Engineer: The target is a head-tail connector protein from Heyndrickxia. Its site mixes oily leucines and methionines with charged and polar side chains, so how does a binder cover the first without stranding the second? We start from a 63-residue minibinder.

Target: MLLALIKKQLRIDGSEEDDLLTFYIDEAKETLKGKGIPEVKDSNTYNLAIMLLVMKRYENEGVEKGINDSLQTLILDLKAGALVEKNKSGGSE

Starting binder: SEIESLKEMIQLVENLLEIFRARLAAEEDPEEAEANRHMIALLQRMLRAAQEMLQELEEEAAQ

Computed backbone of the complex, before any changes:
Amino acid sequence: MLLALIKKQLRIDGSEEDDLLTFYIDEAKETLKGKGIPEVKDSNTYNLAIMLLVMKRYENEGVEKGINDSLQTLILDLKAGALVEKNKSGGSE
Amino acid sequence: SEIESLKEMIQLVENLLEIFRARLAAEEDPEEAEANRHMIALLQRMLRAAQEMLQELEEEAAQ
């Protein structure tokens, strides 16, 4: 889903850049892991953070500051979401 | 499911759009306002891409 969605956003129809974009996705995962955020399965907040990091790597004309601000917000939400996700797994409210 | 997950992604992007639209409305620094407008345009592109994928998945499920 991530690769296909990123390609639609970038208007890429072919597969020529699939390896590069996959590398950027993996790089983004390592960046978040370095910030204390492990991969969260089926998390749209996590996936959006990955997409924003890939956009910053691939194309960031005029949006680098906005991406960084959004990432700060998403990272805080992911840290809080990790606590909420743990609670949902242990009990339903 | 991919359809349900994509609907949730769309909602998240719409929530971010509201945040940046509010920032733009309150921003007095021209450089910050420019950054907010560019971010809104980026998020609108993300929203359209997610909506397009959702439509494609829903059409496939209907066939």
């Amino acid at each position: 889903m991530l690769l296909a969605l990123i390609k639609k956003q970038l208007r890429i129809d072919g597969s020529e850049e699939d390896d590069l974009l996959t590398f950027y996705i993996d790089e983004a995962k390592e960046t978040l892991k370095g910030k204390g955020i492990p991969e969260v399965k089926d998390s749209n907040t996590y996936n959006l953070a990955i997409m924003l990091l890939v956009m910053k790597r691939y194309e960031n004309e005029g949006v680098e500051k906005g991406i960084n601000d959004s990432l700060q917000t998403l990272i805080l939400d992911l840290k809080a979401g990790a606590l909420v996700e743990k609670n949902k797994s242990g009990g339903s409210e | 499911s991919e359809i349900e997950s994509l609907k949730e992604m769309i909602q998240l992007v719409e929530n971010l759009l509201e945040i940046f639209r509010a920032r733009l409305a309150a921003e007095e620094d021209p450089e910050e306002a420019e950054a907010n407008r560019h971010m809104i345009a980026l998020l609108q592109r993300m929203l359209r891409a997610a909506q397009e994928m959702l439509q494609e998945l829903e059409e496939e499920a209907a066939q």

Analyst: Every structure and outcome here is a computer prediction, not a measurement. The binder lays two helices across the site. On helix 1, M9, V13 and L16 meet target L48. On helix 2, M39, L42, M46 and M53 cover more nonpolar surface, while E32 and E56 form salt bridges with target K65 and K8. Each candidate mutates the binder and is compared with the parent, the best design so far.

Engineer: What does R45H do on helix 2?

Analyst: It brings a predicted gain and joins the parent. Arginine hydrogen-bonds to the backbone of target Q9, whereas histidine only grazes Q9 and R11. Removing a positive charge near target R11 may help, although binder R48 now sits close to that residue, so the explanation is tentative.

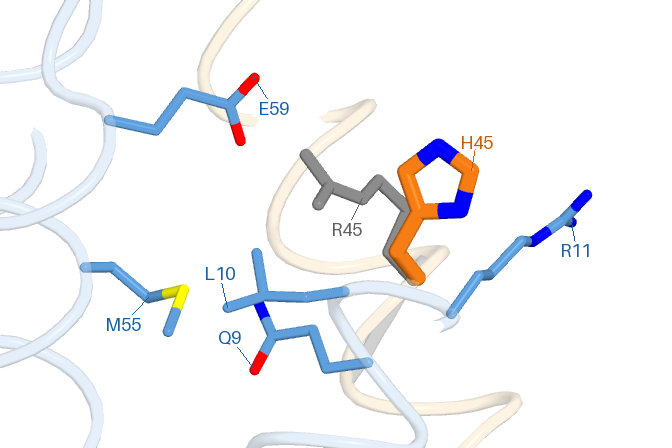
R45H beside target Q9, R11 and M55, with the old side chain gray, the new one orange and target residues blue. Throughout, dashed lines are the polar contacts of just the one model drawn; the discussion ignores those that don't recur across predictions.

Engineer: How about L6I+L42N+E56V?

Analyst: That is a large predicted loss, with no reliable placement on the target. In the parent, L6 skims target L5, L42 rests against target M55, V63 and I67, and E56 pairs with target K8. A polar amide on an oily patch and a missing salt bridge are both plausible costs, but they cannot be separated.

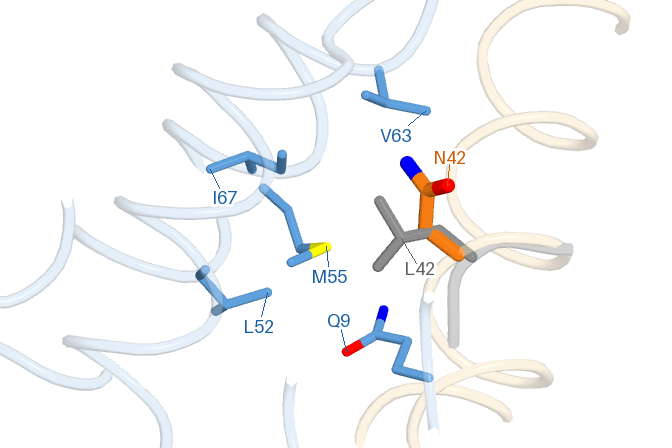
L42N overlaid on the parent's pose, near target M55, V63 and I67.

Engineer: And E32D+E56Y?

Analyst: It is a far poorer predicted binder, and its position is uncertain. Both glutamates pair with target lysines in the parent. Aspartate keeps the charge but may fall short of K65, while tyrosine offers K8 no charge. Either could be responsible.

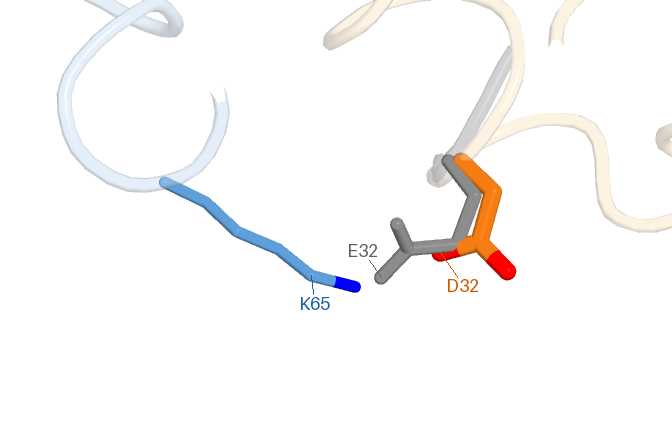
E32D overlaid on the parent's pose, with target K65.

Engineer: What happens with A35N alone?

Analyst: The predicted effect is strongly negative. Alanine lightly brushes target G62, and with asparagine no dependable complex emerges. That faint contact does not explain why the larger, polar side chain fares so poorly in this parent.

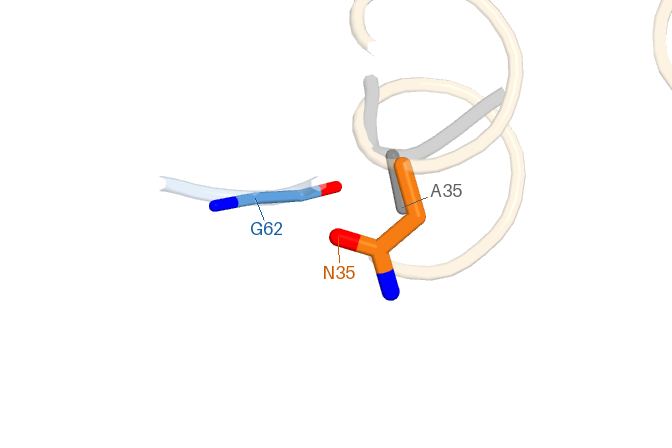
A35N overlaid on the parent's pose, next to target G62.

Engineer: On helix 1, what about E8Q+F20Y?

Analyst: The pair is predicted to be very harmful, leaving the binding mode unresolved. E8 hydrogen-bonds to target N44, and F20 lies against target G66. Losing the charge could weaken that bond, or the added hydroxyl could fit badly against the target helix.

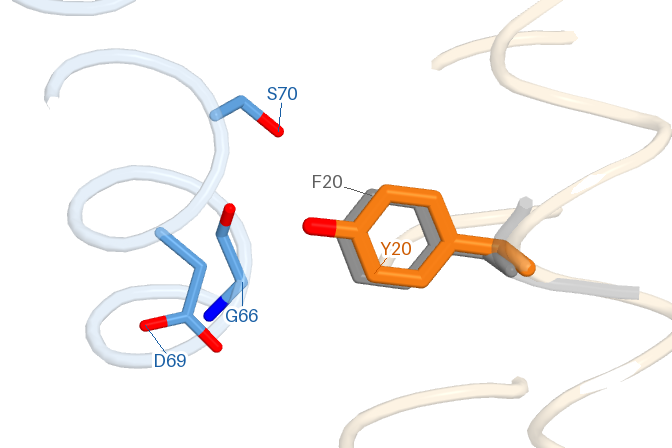
F20Y overlaid on the parent's pose, near target G66, D69 and S70.

Engineer: How does A50F fare?

Analyst: It gives a predicted loss. Alanine hardly reaches target L5, while phenylalanine meets L5, L48 and M51. However, binder M9 loses target M51, and binder M46 loses both L48 and M51. The ring seems to displace existing packing, and new contacts elsewhere evidently do not compensate.

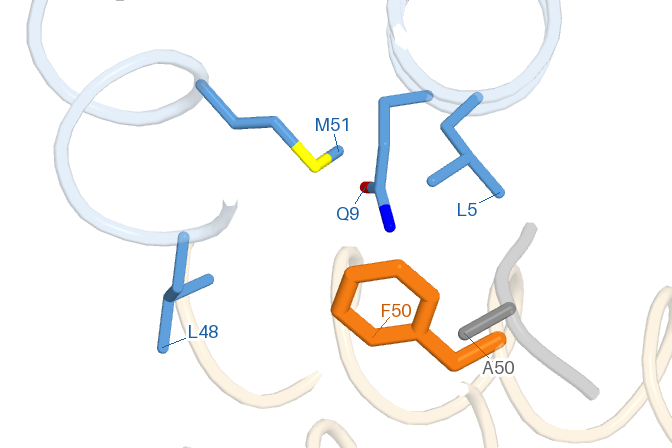
A50F among target L5, Q9, L48 and M51.

Engineer: What comes of L6Y+E32Q+A35N?

Analyst: A steep predicted loss, without a trustworthy pose. Tyrosine adds bulk where leucine skims target L5, and glutamine removes the charge that pairs with target K65. Since A35N already does badly in this parent, we learn little about the other two.

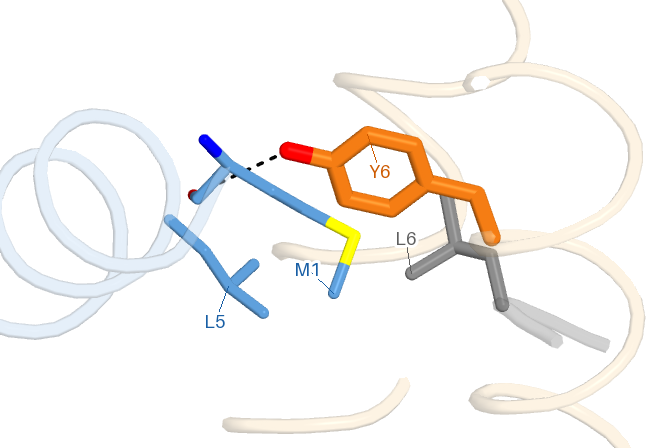
L6Y near target M1 and L5.

Engineer: And S5Q+L42T+R48Y?

Analyst: The predicted effect is sharply negative, with no clear docking. S5 only grazes target D42 and N44. Replacing R48 should remove repulsion from target R11, but threonine is shorter and more polar than L42 and may cover target M55, V63 and I67 poorly. No single mutation can be blamed.

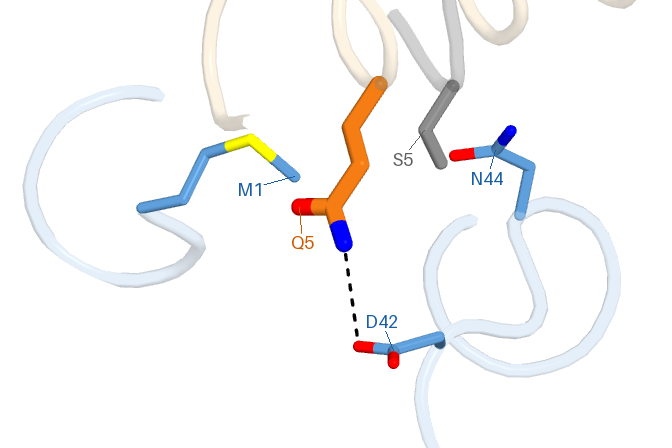
S5Q near target M1, D42 and N44.

Engineer: What does N36G change?

Analyst: It makes a much poorer predicted binder, whose placement is unreliable. N36 has no consistent contact with the target, so the interface offers no explanation. Glycine tends to loosen helices and might destabilize helix 2.

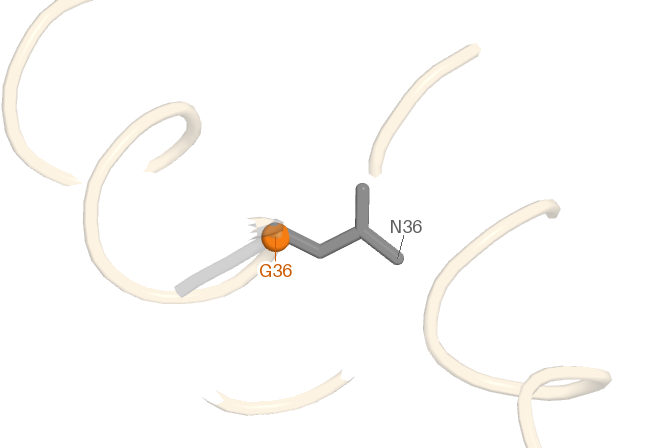
N36G, with no target residue close enough to be drawn.

Engineer: What about A35I?

Analyst: It is predicted to be very harmful. Where alanine brushes target G62, isoleucine leans on target K65. Some hydrogen bonds appear elsewhere, but binder L12 loses target L48 and binder L42 loses target V63. The branched side chain may shift the binder away from useful nonpolar contacts.

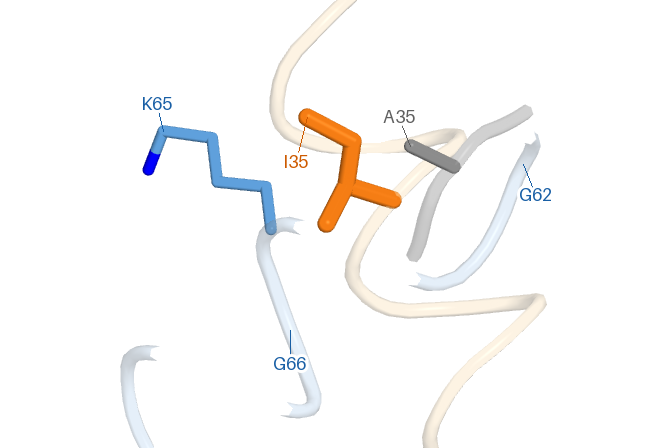
A35I beside target G62, K65 and G66.

Engineer: And reversing a charge with E32K?

Analyst: The predicted loss is large, and no convincing complex forms. Glutamate attracts target K65, whereas lysine would be expected to repel it. Every candidate that alters E32 has done poorly, though only this one isolates the position.

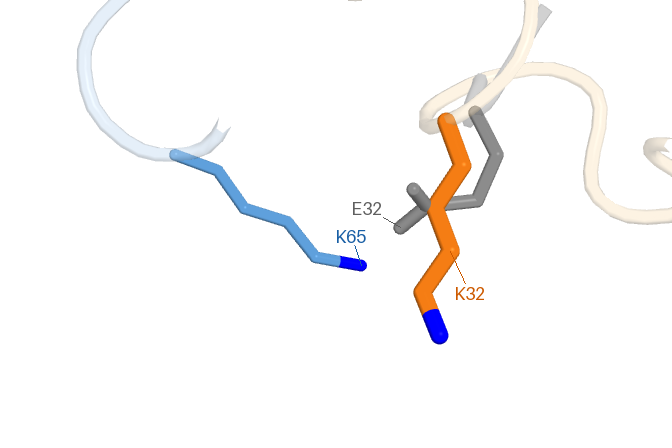
E32K overlaid on the parent's pose, with target K65.

Engineer: How does H38T+M39L+M46T do?

Analyst: It is a far poorer predicted binder, with no settled pose. In the parent, H38 contacts target G62, M39 covers target G66 and I67, and M46 reaches target Q9, L48 and M51. All the replacements have less reach, so they may together leave the interface underfilled.

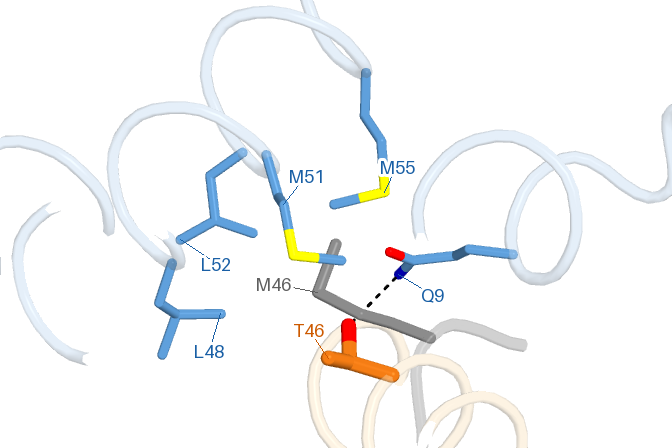
M46T facing target Q9, L48, M51, L52 and M55.

Engineer: What about the aromatic pair M9Y+H38W?

Analyst: The predicted effect is negative. Tyrosine keeps methionine's contacts with target L5 and M51 and trades N47 for L48, but binder L12, V13 and M46 all lose L48. Tryptophan only grazes target G62, where histidine sits snugly. Crowding around L48 is a possible cause, though neither mutation is isolated.

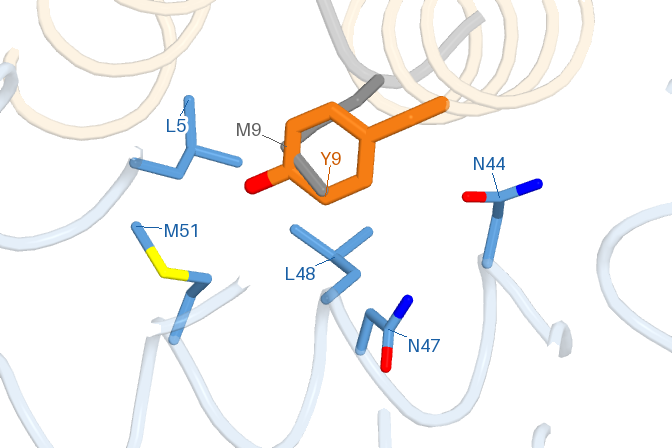
M9Y among target L5, N44, N47, L48 and M51.

Engineer: And M39F?

Analyst: That is predicted to be helpful, and it is carried forward alongside R45H. Phenylalanine keeps methionine's contacts with target G66 and I67 and extends to L52 and V63, so the ring probably fills this nonpolar patch better. The salt bridge from binder E32 to target K65 disappears, which suggests it is dispensable here.

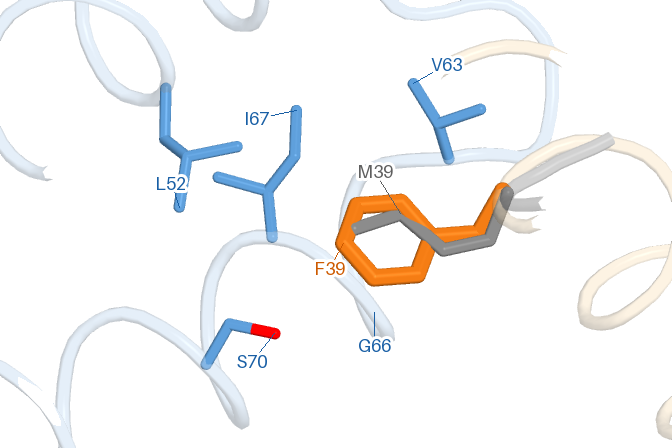
M39F against target L52, V63, G66 and I67.

Engineer: What does A49V do to that parent?

Analyst: It causes a large predicted loss. Valine touches target K8 and Q9 just as alanine does, but binder F39 loses target L52, M46 loses target L48, and H38 loses target G62. The extra bulk may prop helix 2 away, and valine also suits helices less well.

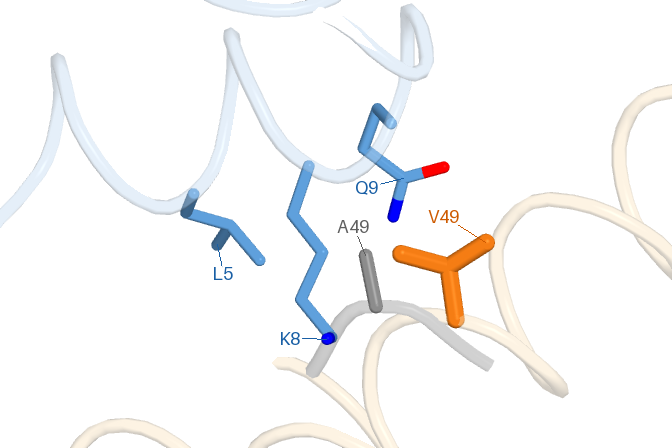
A49V beside target L5, K8 and Q9.

Engineer: How about M9L+A35N+L42M?

Analyst: This is a better predicted binder and becomes the parent. L9 keeps target L48 but gives up N44 and N47. N35 settles against target G62, which alanine only brushes, and M42 adds target I67 to leucine's M55 and V63. A35N is very harmful alone in the earlier predictions, so its effect apparently depends on its surroundings, which now include F39. The credit belongs to the combination.

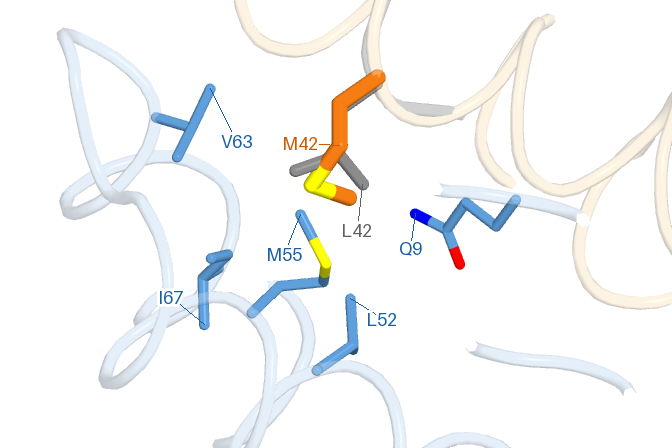
L42M facing target L52, M55, V63 and I67.

Engineer: And N15R+H38K?

Analyst: The pair yields a predicted gain and is kept. Neither residue at binder position 15 holds a steady target contact. H38 hydrogen-bonds to the backbone of target E61, while lysine only skims E61, G62 and V63. On helix 1, S5 and E8 gain hydrogen bonds to target D42 and N44. Lysine may be attracted to E61, but the contacts do not establish a cause.

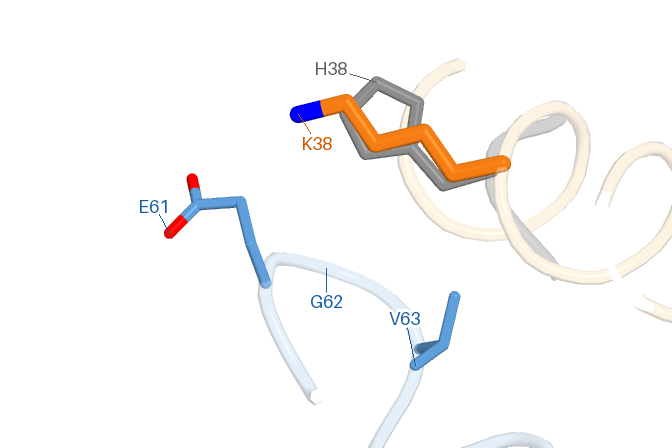
H38K near target E61, G62 and V63.

Engineer: Which design comes out best overall?

Analyst: The one carrying M9L+N15R+A35N+H38K+M39F+L42M+R45H. It is a far better predicted binder than the start, and its interface is modelled with confidence.

Final binder: SEIESLKELIQLVERLLEIFRARLAAEEDPEEAENNRKFIAMLQHMLRAAQEMLQELEEEAAQ

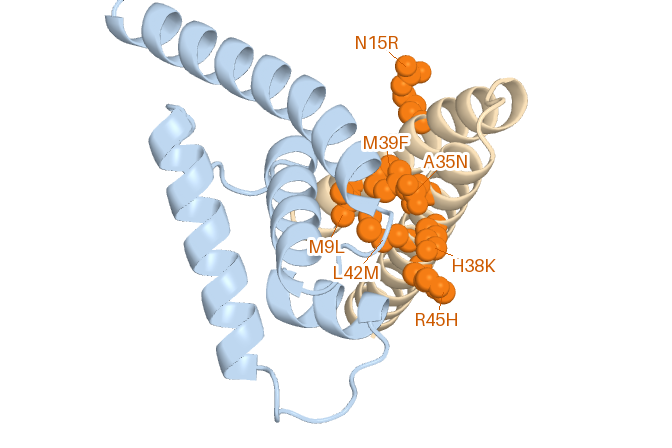
The whole final complex, with the target pale blue, the binder pale orange and side chains that differ from the start as orange spheres.

Engineer: So what does this target want from a binder?

Analyst: The predictions favor a well-fitted nonpolar core, mostly on helix 2. Binder position 39 suits an aromatic ring over target L52, V63, G66 and I67. Positions 42, 46 and 53 carry long hydrophobic side chains, reaching target M55, then L48 and M51, then A4 and L5, respectively. On helix 1, L9 and L12 cover target L48, and F20 lies against target G66.

Around that core, the favored design has polar partners: S5 and E8 for target D42 and N44, R23 for target D69, and E56 for target K8. Histidine is preferred to arginine at binder position 45, near target R11.

The predictions also favor keeping alanine at binder positions 49 and 50, where added bulk appears to disturb neighboring contacts. They argue against lysine at 32, isoleucine at 35 and glycine at 36, and, less directly, against short polar residues at 42 and 46. Asparagine at 35 is favored only together with the other mutations that accompany it.